Client: My target is a thermonuclease family protein from Bacillaceae, possibly just one domain of it.

The target sequence is: MIRDNNVRSVFVTRVIDGDTFAGNLYLLSNEIQFHDQRFRLYGVDTPEHGEAGYNEATEFLRKVIEEKVVFAHIAGKDSFGRWLVHVHTEHSERSINDNLLLRGLAVPYEG

The starting design, a 72-residue minibinder, is: HISKENLYRLYLRMLEEAKNEKLREIYEEGEKKGVEAEVRVIDPDSGELQVYRMPFKELVAMMRRAYKEMEQ

The predicted pose of the binder on its target:
Amino acid sequence: MIRDNNVRSVFVTRVIDGDTFAGNLYLLSNEIQFHDQRFRLYGVDTPEHGEAGYNEATEFLRKVIEEKVVFAHIAGKDSFGRWLVHVHTEHSERSINDNLLLRGLAVPYEG
Amino acid sequence: HISKENLYRLYLRMLEEAKNEKLREIYEEGEKKGVEAEVRVIDPDSGELQVYRMPFKELVAMMRRAYKEMEQ
Repeated sequence: MIRDNNVRSVFVTRVIDGDTFAGNLYLLSNEIQFHDQRFRLYGVDTPEHGEAGYNEATEFLRKVIEEKVVFAHIAGKDSFGRWLVHVHTEHSERSINDNLLLRGLAVPYEG
Repeated sequence: HISKENLYRLYLRMLEEAKNEKLREIYEEGEKKGVEAEVRVIDPDSGELQVYRMPFKELVAMMRRAYKEMEQ
């Protein structure tokens, strides 16, 4: 099925923290994968290690996406080589980016 | 290893996707940064699923060569 613009499936191999994860990027109906790619959730900022809320944001993201296929709309790439993404799971109309904000696990961020 | 027919087919599909600027950036970045690619194709001779891993720029070079040969 033809997907809207820049949306790609990603198999999430590891959640790094509440707004960052690693995974395999699926291309050409999964006939090609880019391995060991890094992704950052666009538009949100979660607590850093040692800050209040770090564990809660990280565990929320891990529970929802780790070792699962998610749908990533790629909005760009940052200076650290991470893909900037809006992420949906297959049964959610709201992005994980927005869920983090709505749950008070993240604050808005320009990036 | 990977058949010319599969390489040609994959390249045509990649070119079609690369008409979209954002998708083109993904492919260009993958070629530039030495991304490790996995290729999963059905071998036309055996009918079996075959999986290969190689740097994406190597795969693209193979696809471009197959494209040129089969366009002739």

Where does it sit?

Consultant: Along the target's strand residues E31 to F34, reaching R8, L27, I74, K77 and W83 in other strands, and N6, L28 and H35 in loops. All structures and binding effects here are computed, not measured. Each variant is compared with the reference, the best design so far.

Client: What does A37->P do? This alanine, in the binder's first strand, only grazes target Q33.

Consultant: Predicted binding is weaker. Proline packs against target I32 and F34, but binder E36 loses its backbone hydrogen bond to H35. Proline has no amide hydrogen and restricts the backbone, so it probably disturbs the pairing between binder and target strands.

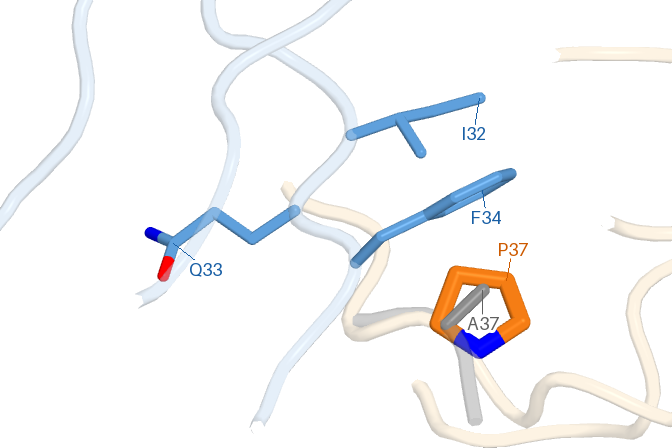
A37->P near target I32, Q33 and F34, with the old side chain gray, the new one orange and target residues blue. Each close-up shows one of several predicted models, with close polar atoms joined by dashes; a bond that most other predictions lack is treated as absent in the text.

Client: Take R40->M with R53->K. Binder R40, in the first strand, bonds backbone to backbone with target E31; R53, in the second, brushes H35.

Consultant: The pair gives weaker predicted binding. Methionine keeps the backbone bond and lysine still brushes H35, so the contacts offer no clear explanation.

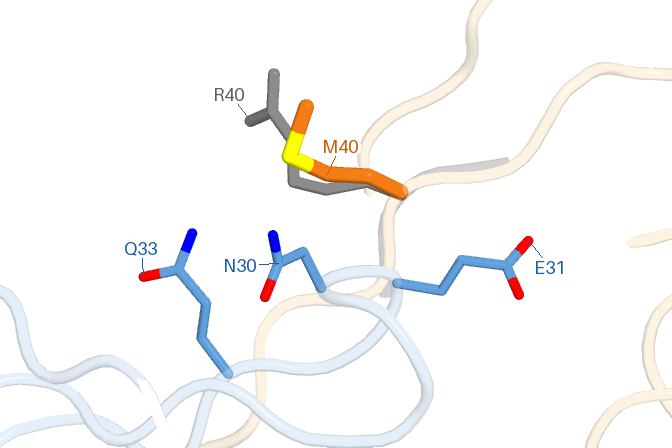
R40->M beside target N30, E31 and Q33.

Client: And E25->G, in the binder's second helix? The glutamate has marginal contact with target W83.

Consultant: Predicted binding hardly moves, and the reference stays. Glycine makes no lasting contact, suggesting that the glutamate contributes little.

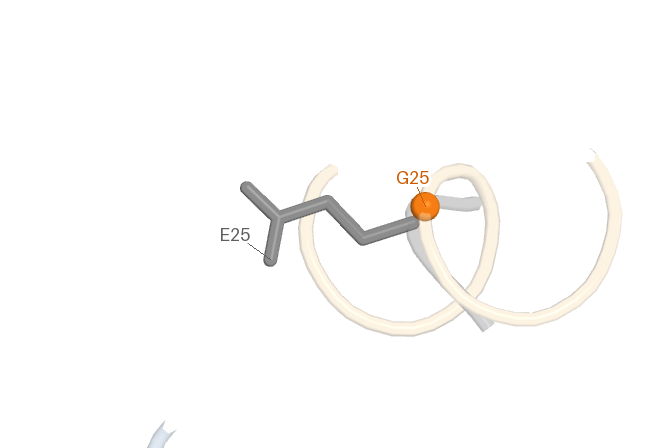
E25->G, with no target residue close enough to draw.

Client: How about R13->M with G30->A? Binder R13, in the first helix, packs on target L28, hydrogen-bonds to its backbone and to S29, and forms a salt bridge with E31. G30, in the second helix, skims F34.

Consultant: Here predicted binding is weaker. Methionine keeps only the L28 packing, while alanine presses against F34. Lost polar contacts or crowding at position 30 could be responsible; this variant cannot separate them.

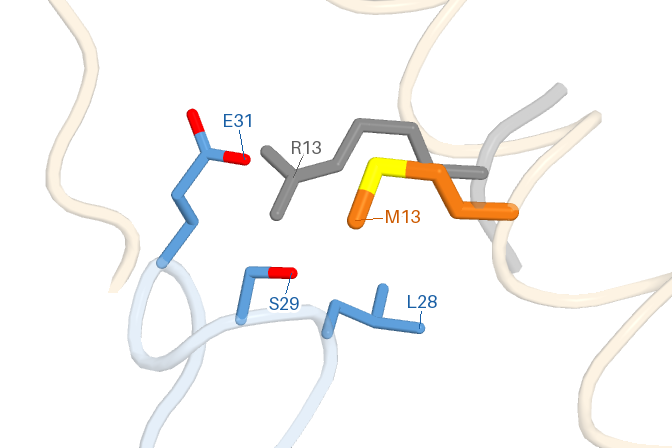
R13->M near target L28, S29 and E31.

Client: What if binder E25, at the edge of target W83, takes the substitution E25->L?

Consultant: Predicted binding is stronger, and this becomes the reference. Leucine packs on W83, and binder K22 and R53 settle against A75 and H35. Since glycine makes no difference here, the gain likely comes from adding hydrophobic contact with the tryptophan rather than from removing the charge.

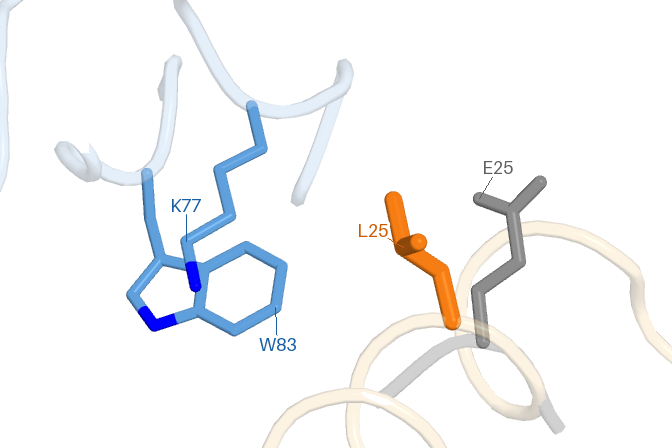
E25->L beside target K77 and W83.

Client: What happens with G30->K, where the binder's glycine just reaches target F34?

Consultant: Predicted binding is much weaker. Lysine touches F34 and W83 and hydrogen-bonds to Q37, but brings its positive charge near target K77. Binder L25 loses W83, and I26 loses target L25 and L27. The long, charged side chain seems to wedge apart the hydrophobic packing.

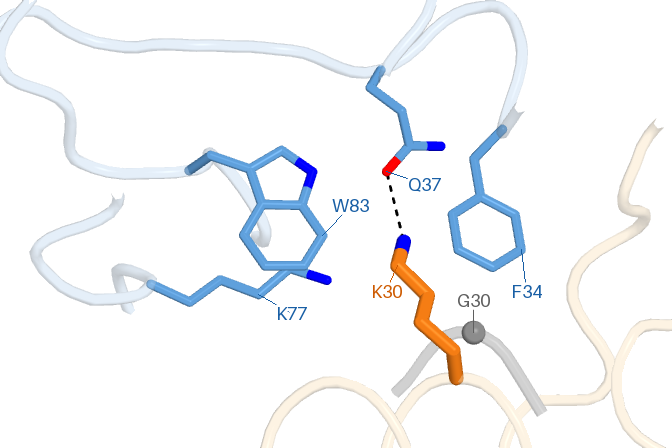
G30->K among target F34, Q37, K77 and W83.

Client: And H1->Q, at the binder's N-terminus, which has no stable target contact?

Consultant: It leaves predicted binding about the same. Glutamine makes no stable contact either, and it is not kept.

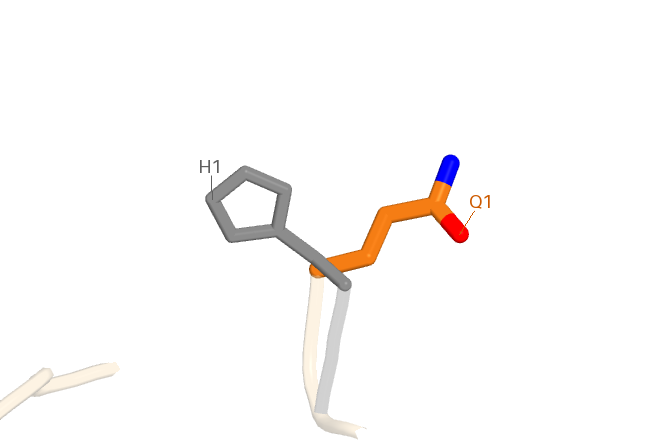
H1->Q, with no target residue near enough to show.

Client: Consider L23->M with L59->V. Binder L23, in the second helix, rests on target N6 and R8; L59, in the third, rests on I32.

Consultant: Together they make predicted binding stronger, and both enter the reference. Methionine retains N6 and R8, valine only grazes I32, and binder L25 gains contact with G76. The second helix may seat better, but the contacts don't establish why, or which substitution helps.

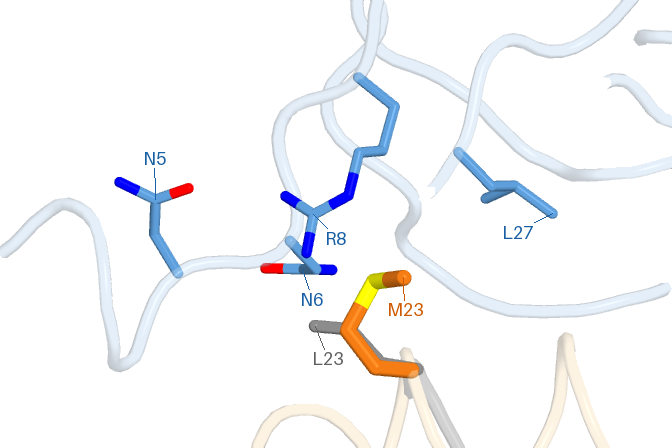
L23->M near target N5, N6, R8 and L27.

Client: What about E17->Q? This glutamate in the binder's first helix forms a salt bridge with target R8 and lies against L28.

Consultant: The result is weaker predicted binding. Glutamine keeps L28 but loses the salt bridge, and binder L10, M23 and L25 let go of L28, N6 and G76, respectively. The two side chains are similar in size, so the negative charge is probably what matters.

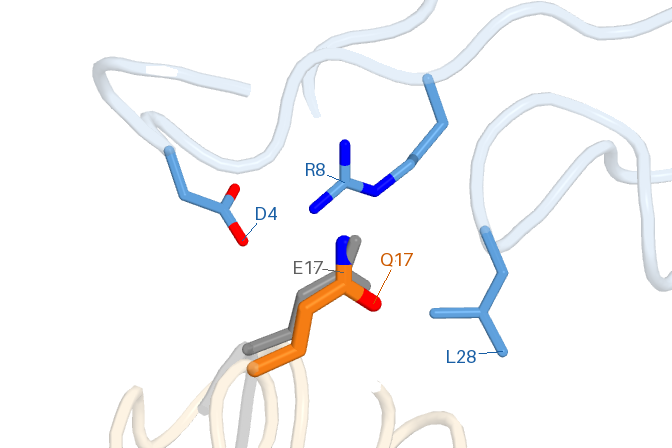
E17->Q beside target D4, R8 and L28.

Client: Suppose K22->L comes with E29->I, both in the binder's second helix. K22 touches target N6 and A75 and hydrogen-bonds to the A75 backbone. E29 packs on K77 and W83 and forms a salt bridge with K77.

Consultant: Predicted binding comes out weaker. Leucine contacts N6 and I74 without the hydrogen bond, and isoleucine keeps only the K77 packing. Leaving that lysine without its acidic partner is a plausible cost, though neither substitution is isolated.

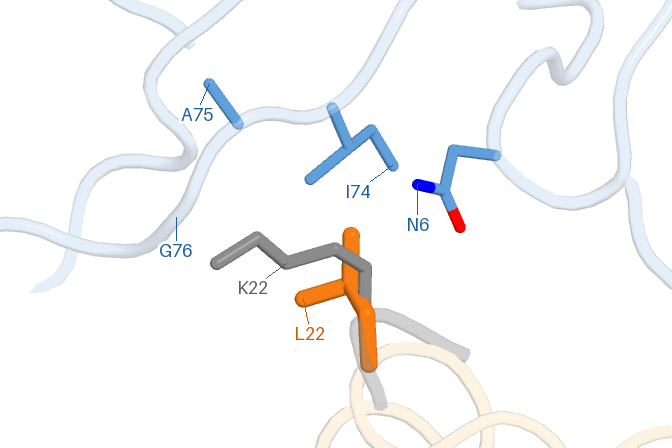
K22->L near target N6, I74, A75 and G76.

Client: How does E17->N fare with F56->Y? Binder E17 pairs with target R8 and touches L28, while F56, in the third helix, covers I32 and F34.

Consultant: This variant has weaker predicted binding. Tyrosine preserves the phenylalanine's contacts, whereas asparagine keeps L28 and drops the salt bridge. That echoes E17->Q and points to the missing charge, although the tyrosine hydroxyl could also contribute.

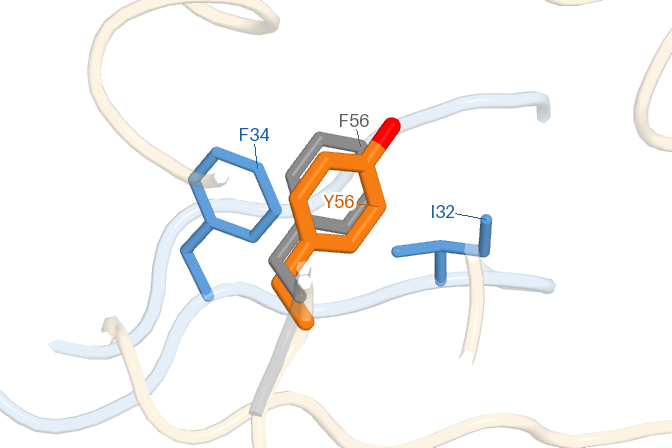
F56->Y against target I32 and F34.

Client: And N20->S with K22->I? Binder N20, in the loop between the first two helices, lightly touches target N5 and N6. K22 contacts N6 and A75, including that backbone hydrogen bond.

Consultant: Predicted binding is stronger, so the reference takes both. Serine hydrogen-bonds to N6, and isoleucine packs on N6 and I74. Binder M23 loses N6 and E17 comes near the like-charged D4, but the new polar and hydrophobic contacts apparently outweigh that. Leucine at 22 reaches the same residues in a variant that fares worse, so isoleucine alone cannot be credited.

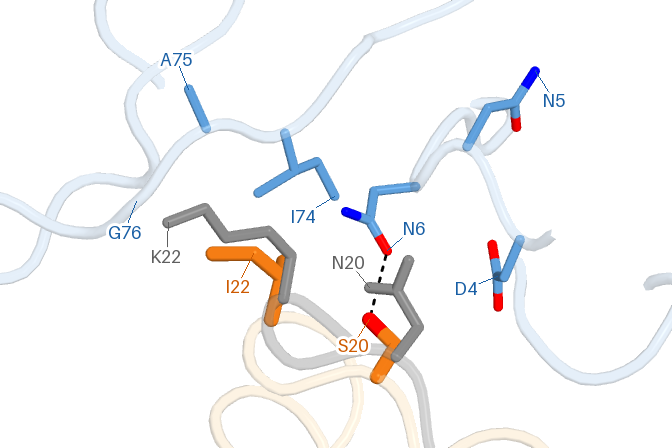
K22->I and N20->S near target N5, N6, I74 and A75.

Client: What of M23->R with E36->Q? Binder M23 lies on target R8, and E36, in the first strand, makes a backbone hydrogen bond with H35.

Consultant: They yield weaker predicted binding. Glutamine preserves the backbone bond. Arginine touches N6 and hydrogen-bonds to the N5 backbone, but sits close to the positive R8; binder S20 loses its bond to N6, and I26 loses I74. Charge repulsion at position 23 is the likelier cause.

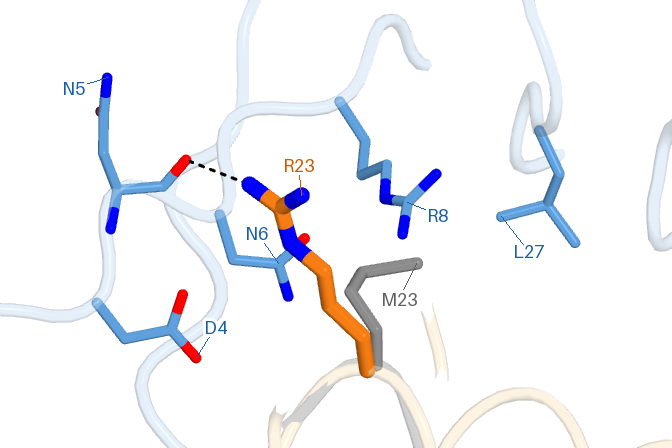
M23->R near target D4, N5, N6, R8 and L27.

Client: Now R13->M with Y27->I. Binder R13 engages target L28, S29 and E31, and Y27, in the second helix, packs on target L27 and L28.

Consultant: Predicted binding is weaker with these two. Methionine lies against L28 and S29 without the polar bonds, and isoleucine has no lasting target contact. Either could matter; the shorter, branched side chain at 27 seems unable to reach the leucines.

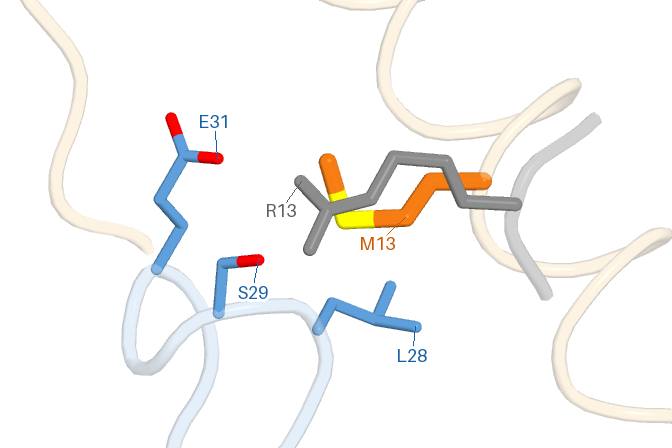
R13->M beside target L28, S29 and E31.

Client: What if R13->M, at that same site on target L28, S29 and E31, comes with I26->V? Binder I26 nestles among target L27, F34, I74 and W83.

Consultant: Predicted binding is essentially unchanged, and neither is kept. Methionine holds only L28, and valine retains all but I74. Binder M14 gains L28, E29 gains W83 and E38 hydrogen-bonds to Q33, perhaps compensating. R13's polar contacts thus look dispensable here, which shifts suspicion toward G30->A and Y27->I in the earlier pairs.

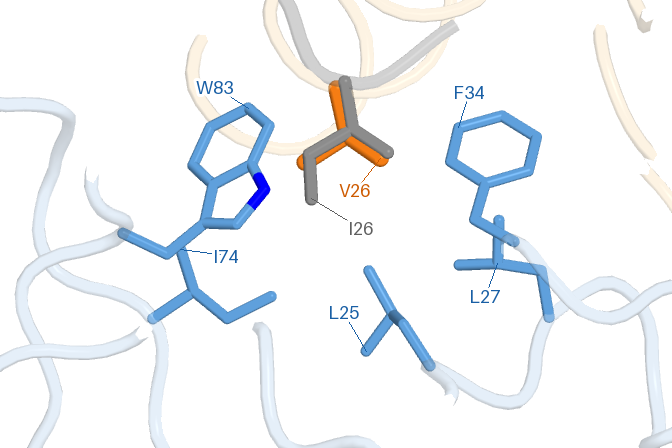
I26->V among target L25, L27, F34, I74 and W83.

Client: And Y27->M alone, replacing the binder tyrosine that lies across target L27 and L28?

Consultant: It makes predicted binding weaker. Methionine only brushes L28 and F34, and binder L10 loses L28. As with isoleucine, hydrophobicity seems insufficient; the broad ring probably supplies the reach and shape these leucines need.

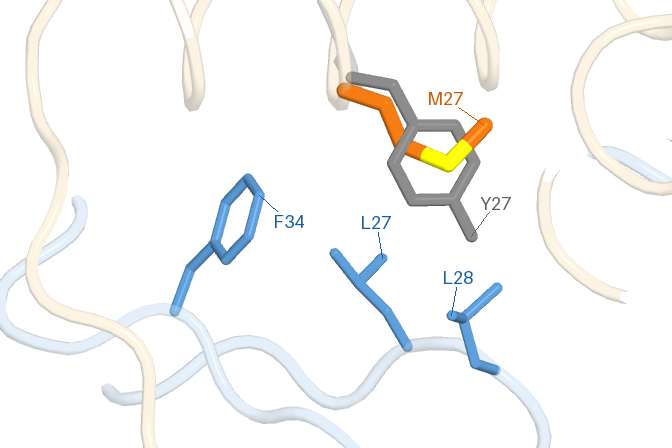
Y27->M near target L27, L28 and F34.

Client: Which design is best overall?

Consultant: The one carrying N20->S, K22->I, L23->M, E25->L and L59->V. Its predicted binding is much stronger than the starting design's, and its interface is modelled with confidence.

Its sequence is: HISKENLYRLYLRMLEEAKSEIMRLIYEEGEKKGVEAEVRVIDPDSGELQVYRMPFKEVVAMMRRAYKEMEQ

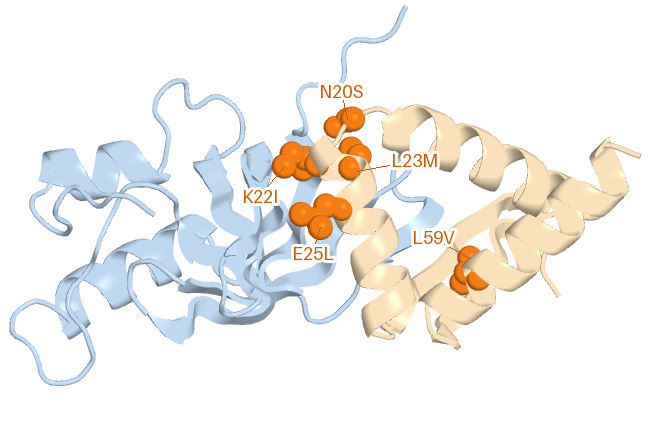
The whole final complex, with the target pale blue, the binder pale orange and side chains that differ from the start as orange spheres.

Client: So what does this target want from a binder?

Consultant: The predictions favor a hydrophobic face on the binder's second helix: leucine at 25 against target W83, isoleucine at 26 among L27, F34, I74 and W83, and tyrosine at 27 across L27 and L28. Binder F56 adds cover over I32 and F34. Serine at 20 with isoleucine at 22 suits target N6 and I74, and uncharged methionine at 23 suits R8, though support for these comes from paired substitutions.

Around that core, they favor an acid at binder 17 facing target R8 and, less certainly, one at 29 facing K77. Binder residues 36, 38 and 40 pair through their backbones with target H35, Q33 and E31. Binder R13 makes polar contacts but appears replaceable in at least one setting.

The predictions argue against proline in the pairing strand, losing the ring at 27, replacing G30 with a bulky residue, and adding positive charge at 23 or 30, beside the target's R8 and K77.